# Shaping an antibody around a helix-end glutamine

A glutamine near the end of a helix was the landmark of this site, met by the starting antibody through both side-chain packing and backbone hydrogen bonds. It belonged to the target, a bacterial calcium/calmodulin-dependent protein kinase II association-domain-containing protein. All structures and binding outcomes here were computed, not measured.

Target: MNSTDTAAIEALFDRWNASLQTGDPKAVVKNYAERSILLPTVSNVPRLTAEEKEDYFVHFLTNEPSGVIDMRQITMNGDLAIDSGLYTFTFGKTGQKVKARYSFAYQNIDGEWLIVSHHSSAMPEAE

Starting antibody Fv: VH: QVQLVQSGAEVKKPGSSVKVSCKASGGSFTSSIIHWVRQAPGQGLEWIGRIIIDEDDTNYNQKFKGRATITADKSTSTAYMELSSLRSEDTAVYYCARVDYRGLYIYFYWGQGTLVTVSS VL: QIQLTQSPSSLSASVGDRVTITCSASSSGGLAYWYQQKPGKAPKAWIYYTSNLASGVPSRFSGSGSGTDYTLTISSLQPEDFATYYCQQLYGGRLTFGGGTKVEIK

Predicted complex (target, then binder):
Amino acid sequence: MNSTDTAAIEALFDRWNASLQTGDPKAVVKNYAERSILLPTVSNVPRLTAEEKEDYFVHFLTNEPSGVIDMRQITMNGDLAIDSGLYTFTFGKTGQKVKARYSFAYQNIDGEWLIVSHHSSAMPEAE
Amino acid sequence: QVQLVQSGAEVKKPGSSVKVSCKASGGSFTSSIIHWVRQAPGQGLEWIGRIIIDEDDTNYNQKFKGRATITADKSTSTAYMELSSLRSEDTAVYYCARVDYRGLYIYFYWGQGTLVTVSS
Amino acid sequence: QIQLTQSPSSLSASVGDRVTITCSASSSGGLAYWYQQKPGKAPKAWIYYTSNLASGVPSRFSGSGSGTDYTLTISSLQPEDFATYYCQQLYGGRLTFGGGTKVEIK
Repeated sequence: MNSTDTAAIEALFDRWNASLQTGDPKAVVKNYAERSILLPTVSNVPRLTAEEKEDYFVHFLTNEPSGVIDMRQITMNGDLAIDSGLYTFTFGKTGQKVKARYSFAYQNIDGEWLIVSHHSSAMPEAE
Repeated sequence: QVQLVQSGAEVKKPGSSVKVSCKASGGSFTSSIIHWVRQAPGQGLEWIGRIIIDEDDTNYNQKFKGRATITADKSTSTAYMELSSLRSEDTAVYYCARVDYRGLYIYFYWGQGTLVTVSS
Repeated sequence: QIQLTQSPSSLSASVGDRVTITCSASSSGGLAYWYQQKPGKAPKAWIYYTSNLASGVPSRFSGSGSGTDYTLTISSLQPEDFATYYCQQLYGGRLTFGGGTKVEIK
């Protein structure tokens, strides 16, 4: 049996994805630790501060995104966890789907799992 | 202790406007999202729109676009929904609902409702 | 713009019966909620995030679902369960409601 710890890490994507549904960039940024980095798919600029992350999500949320995990691998060690794989976003505004590669690194800080690193990149090959 | 208190019932004539208030207490008003929902007699629940208060960012159900205006006053912690060009079909109970985070979950706190009656 | 199709629109059942109400969304990814409403009253939070019972909701109620399809189940209907039940989703910063299911007790 996979431990309940794996299920807890899987739930963190659901939490992040759920926060997108609010339409509020500040709600999304609450998933990230104070000291954390976002490397987003559609911007060359790394986002280090809460304000920089909010700026990214102001734009991203205009598309009404909702994500699903297509493939995932989770590695855990104590208070650290990495969830990496592929996800597909459906954009509610247009109906378009975009597939991307992701890594979420989490740290348990005072009993709460927070994102310390989030990398998302485009698929490199054409269909 | 989040509380939402709405303004009292109103009777309006067709063609006029109504502005319903929703005063929040508890929690941080400026970081809130306020939704507006109505229910006509014997009917279901219908979303009107919402405001992200800190961003002053509004979004409306297309049905109400051009007639509904949602605003907020940060100094009084009060959100407003104004509906113009009223018709008898706008007779309904109007609710505000505030989004809140509790741990991993998004929760909604609802106001008590405001009956708006549109009659000649 | 998602649509929620809730069924049935009404039902009649006996005390002790198992009752199932369904809600189908036109798109996946939304957050599902259920409300109970009695005549003349505001809707009450009943189930949030598909399966979590709101405070004070009896354990005979349960919620389930994933993707586009969600259910509310009453394992053994009681007289106080007479009400209309609404599903709701939060998606893209918007709320959408099902049409409601009126539960009448024979």

Antibody residues are marked HC (heavy chain) or LC (light chain) and numbered sequentially along each chain. Unmarked residues, like that glutamine, Q21, are the target's. Each trial was compared with the baseline, the best design so far.

## Around Q21 and T22

Trial 1 made LC G93→N in CDR-L3, where the glycine shared a backbone hydrogen bond with Q21. Predicted affinity held steady, and the baseline stayed. Asparagine kept that bond and added one to the G23 backbone, perhaps only repaying the cost of shedding water.

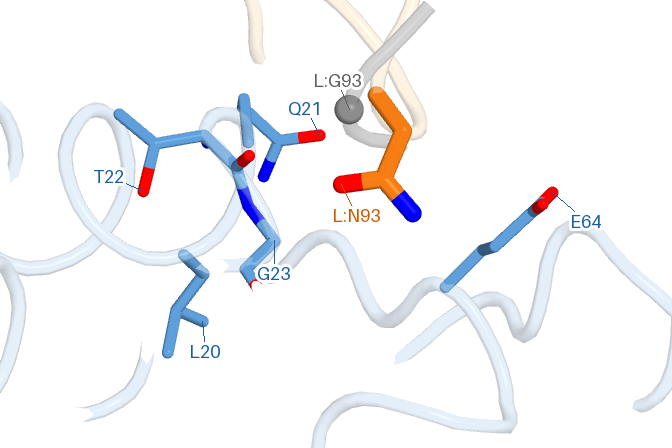
LC G93→N near Q21, G23 and E64, with the old residue gray, the new orange and the target blue. These views use one predicted model apiece and draw its polar contacts as dashes; the text goes by what most predictions agree on, which may be fewer bonds.

Trial 2 tried HC V99→L in CDR-H3, where valine had no steady target contact. Predicted affinity rose, making this the baseline. The longer leucine reached T22, probably filling a gap, although HC I106 lost T22 and HC Y101 lost A27.

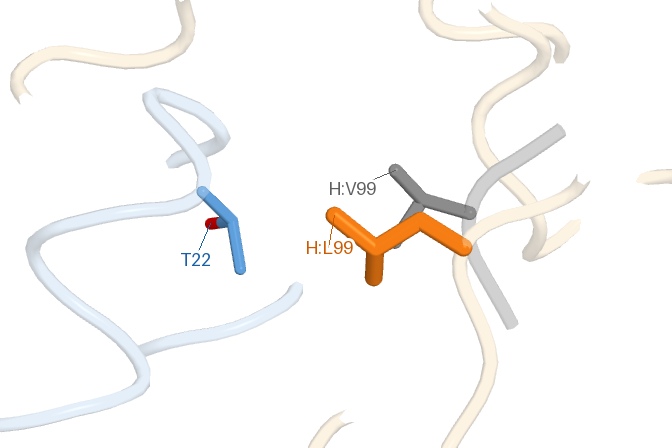
HC V99→L beside T22.

In trial 3, LC L31→S replaced a CDR-L1 leucine resting against A18 and Q21. Predicted affinity fell sharply, and leucine stayed. Serine made no lasting contact, suggesting that this helix face needed a larger, nonpolar partner.

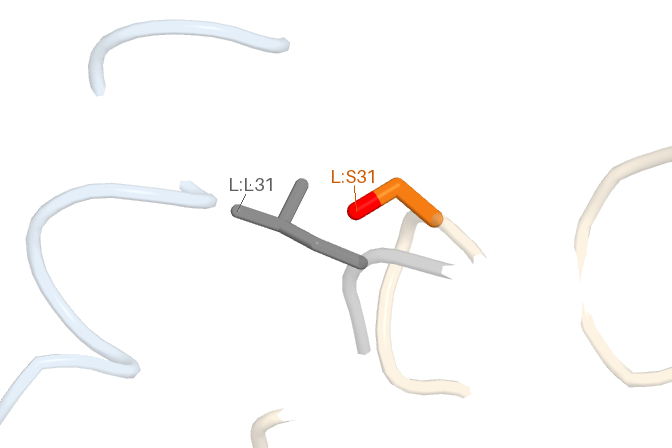
LC L31→S, with the old binder overlaid on the new pose.

Trial 4, LC L90→Y, changed the CDR-L3 leucine lying against Q21. Predicted binding was far weaker, and the edit was dropped. No reliable pose emerged, so crowding by the larger ring was only a guess.

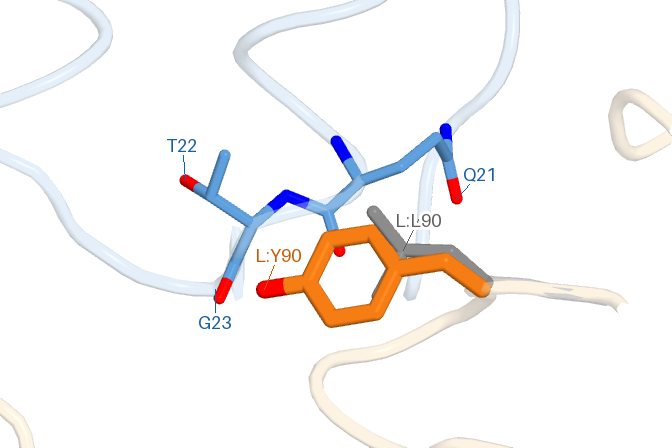
LC L90→Y overlaid on the baseline pose near Q21, T22 and G23.

Trial 5, LC L90→Q + LC G92→K, replaced that leucine and a glycine whose backbone hydrogen-bonded to Q21. Predicted affinity decreased steeply, so neither edit was kept. The complex could not be modelled confidently, and either the lost nonpolar packing or the long, charged lysine might have been responsible.

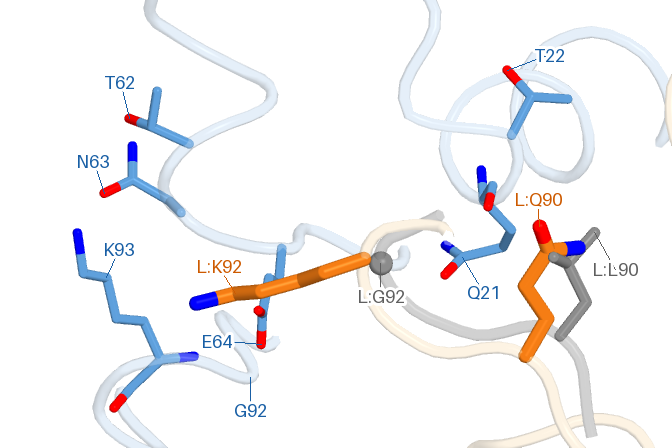
LC L90→Q + LC G92→K overlaid on the baseline pose near Q21, T22 and E64.

## Between Q21 and K26

Trial 6 combined HC D54→H + LC G92→A. The CDR-H2 aspartate had packed against K26 and formed a salt bridge with it, while the glycine bonded to Q21. The pair was predicted to strengthen binding and entered the baseline. Histidine gave up the bridge but touched both K26 and D24, hydrogen-bonding to the latter. Alanine kept the Q21 bond and added packing on E64. Either gain could have mattered.

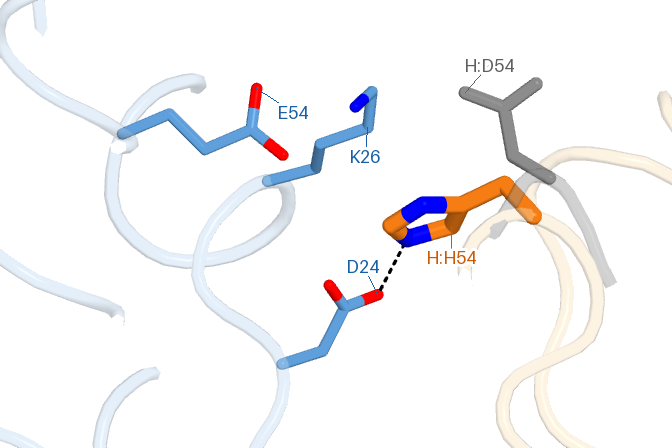
HC D54→H among D24, K26 and E54.

Trial 7, LC L31→E + LC G93→E, altered the leucine covering A18 and Q21 and the glycine bonded to the Q21 backbone. Predicted binding was much weaker, and both edits were discarded. There was no trustworthy pose to explain it, though burying charges without partners is generally costly.

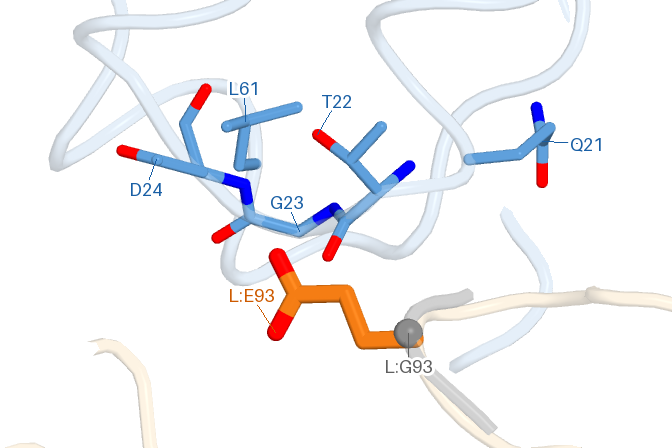
LC G93→E overlaid on the baseline pose near Q21, G23 and D24.

Trial 8 made HC H54→Y + HC E55→S. The histidine had touched D24 and K26, while the glutamate formed a salt bridge with K26 but sat near the like-charged E54. Predicted affinity was essentially unchanged, and the baseline stood. Tyrosine reproduced histidine's packing and hydrogen bond. Serine made no steady contact, so losing an attraction and a repulsion may have evened out.

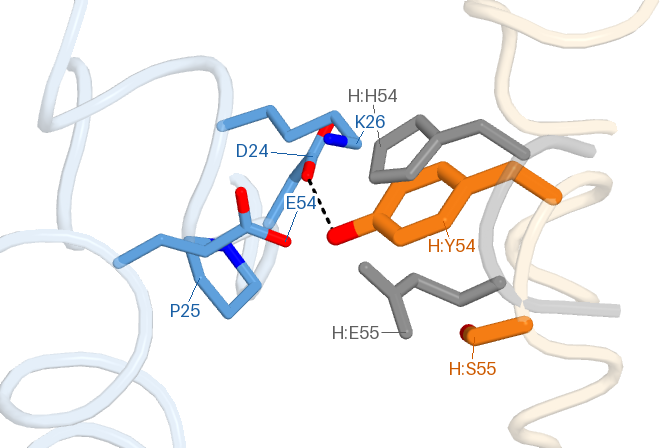
HC H54→Y + HC E55→S beside D24, P25, K26 and E54.

Trial 9, HC I106→L + LC L90→T, changed residues packed against A18 and Q21, respectively. Predicted binding stayed level, and neither edit was carried forward. The new leucine shifted to S19 and T22, while threonine still touched Q21, suggesting that a compact side chain could serve there.

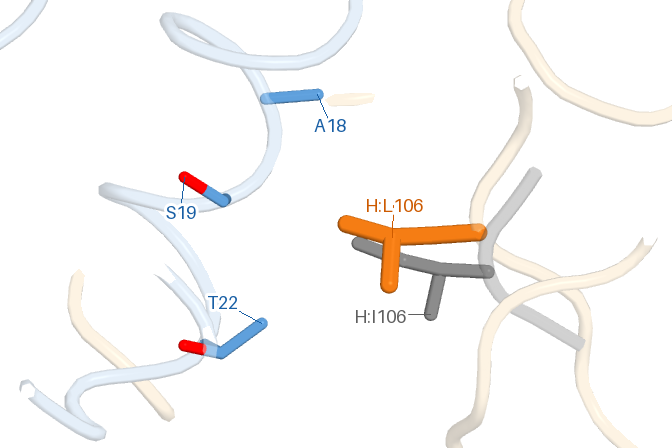
HC I106→L near A18, S19 and T22.

## The D24 loop and nearby E54

Trial 10 tested HC H54→Q, replacing the ring that contacted D24 and K26. Predicted affinity decreased, so histidine remained. Glutamine kept only the K26 contact. Since histidine and tyrosine both engaged D24, a hydrogen-bonding ring seemed the better fit.

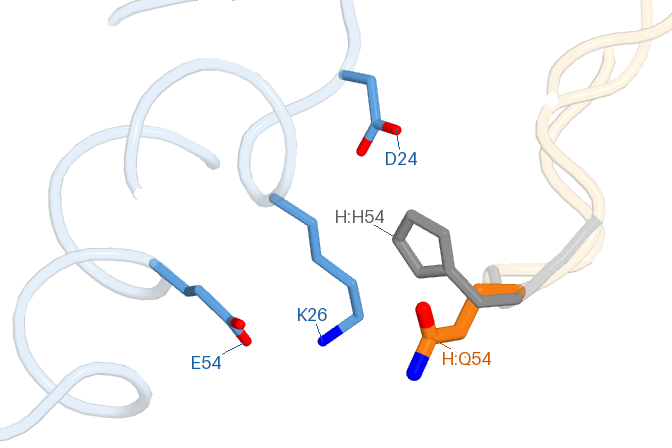
HC H54→Q near D24, K26 and E54.

In trial 11, HC I33→M exchanged a CDR-H1 isoleucine that leaned on D24. Predicted affinity was about the same, and isoleucine stayed. Methionine settled against T22 instead, apparently trading one contact for a comparable one.

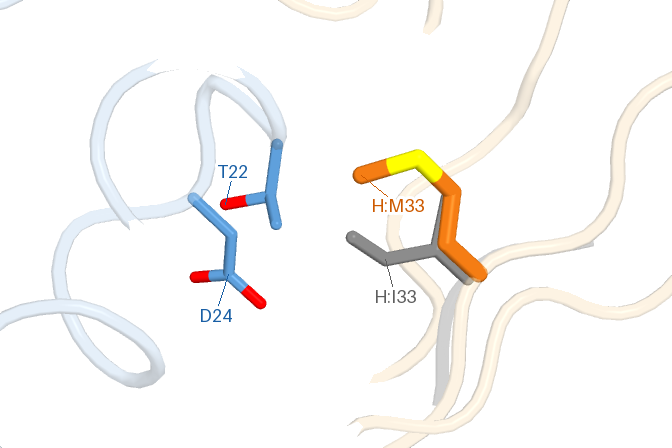
HC I33→M near T22 and D24.

Trial 12, HC I52→N, changed a CDR-H2 isoleucine that also packed against D24. The edit was predicted to weaken binding and was set aside. Asparagine hydrogen-bonded to D24, but the packing vanished and HC H54 lost its own bond there, hinting at competition for one partner.

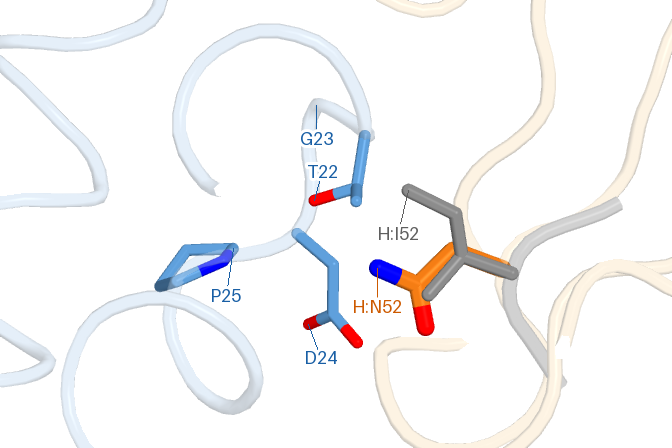
HC I52→N beside G23, D24 and P25.

Trial 13 made HC E55→Y, at the glutamate attracted by K26 and repelled by E54. Predicted affinity increased, giving a new baseline. Tyrosine packed against P25 and E54 and hydrogen-bonded to E54. Serine had also removed the charge, without benefit in its paired trial, so these added contacts probably mattered.

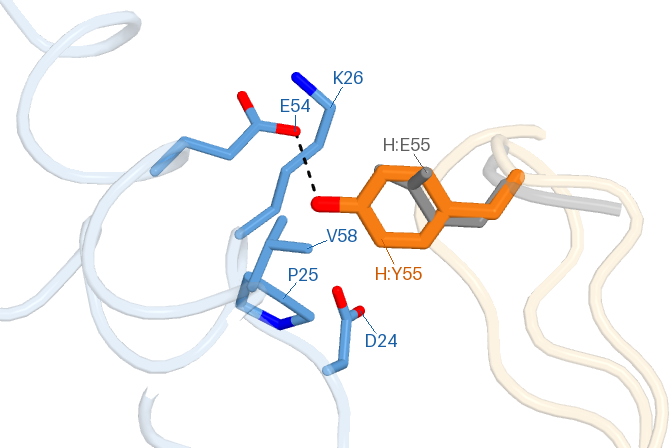
HC E55→Y among P25, K26, E54 and V58.

Trial 14, HC I52→H + LC G29→L, replaced the isoleucine on D24 and a CDR-L1 glycine whose backbone bonded to S66. Predicted binding was weaker, and the baseline held. Histidine packed against and bonded to D24, while HC H54 again lost its bond. Leucine only grazed N17 and S66. The pattern echoed trial 12, though neither edit was isolated.

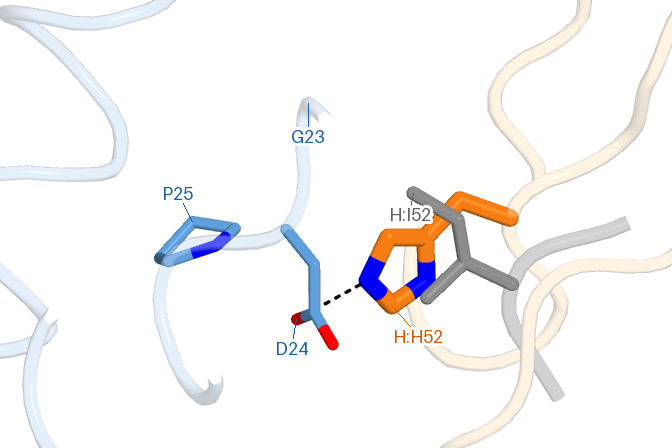
HC I52→H beside G23, D24 and P25.

## The helices under CDR-H3

Trial 15 tried HC L104→W, where leucine touched only R15. Predicted binding was stronger, and tryptophan joined the baseline. It kept R15 and reached K30, N31 and L114. Its broad ring likely buried enough surface to outweigh losses elsewhere, including the contact between HC L99 and T22.

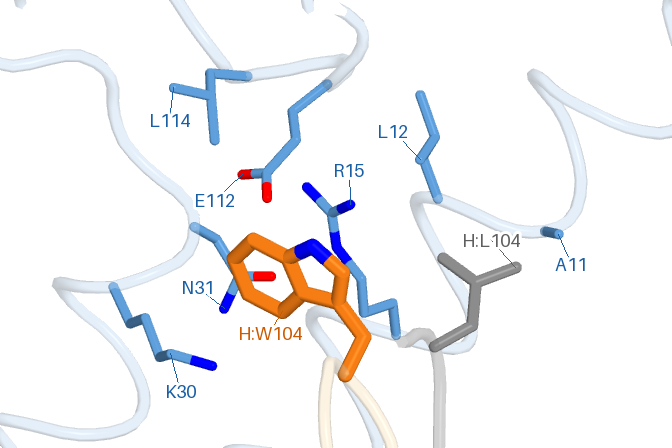
HC L104→W among R15, K30, N31 and L114.

Trial 16, HC I106→F, replaced an isoleucine sitting on A18 and T22. Predicted affinity fell, and the edit was not kept. Phenylalanine contacted S19, T22 and A27, while HC W104 lost N31 and L114, suggesting that the extra bulk unseated the tryptophan.

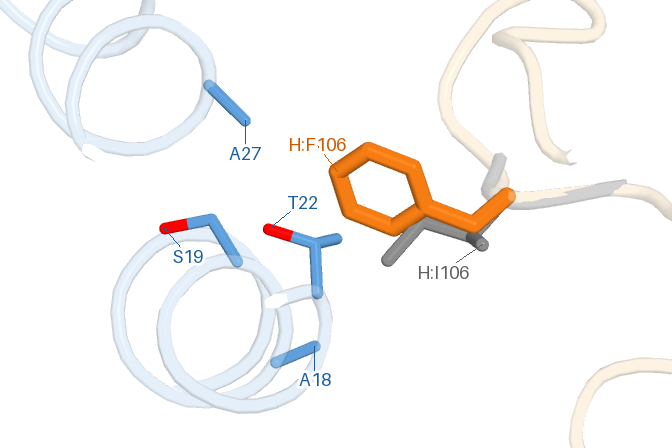
HC I106→F near A18, S19, T22 and A27.

## The whole interface

The best design came from trial 15 and carried HC D54→H + HC E55→Y + HC V99→L + HC L104→W + LC G92→A. Its interface was modelled confidently, and its predicted binding was far stronger than the starting antibody's.

Final design: VH: QVQLVQSGAEVKKPGSSVKVSCKASGGSFTSSIIHWVRQAPGQGLEWIGRIIIHYDDTNYNQKFKGRATITADKSTSTAYMELSSLRSEDTAVYYCARLDYRGWYIYFYWGQGTLVTVSS VL: QIQLTQSPSSLSASVGDRVTITCSASSSGGLAYWYQQKPGKAPKAWIYYTSNLASGVPSRFSGSGSGTDYTLTISSLQPEDFATYYCQQLYAGRLTFGGGTKVEIK

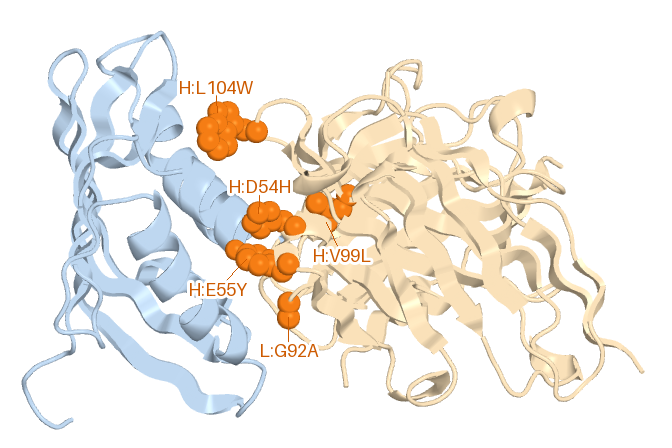
The final complex, with the target pale blue, the antibody pale orange and changed side chains as orange spheres.

Around A18 and Q21, the predictions favored a close fit: leucine at LC 31, leucine or possibly threonine at LC 90, and a small residue at LC 92, with the CDR-L3 backbone bonding to Q21. Near T22 and D24, they favored aliphatic side chains at HC 52, HC 99 and HC 106. Rings suited the neighboring patches: histidine or tyrosine at HC 54 by K26, tyrosine at HC 55 against P25 and E54, and tryptophan at HC 104 between R15 and L114.

The predictions argued against serine at LC 31, aromatic bulk at LC 90 or HC 106, glutamine at HC 54 and polar replacements at HC 52. On the evidence of paired edits only, they also disfavored new charges around Q21.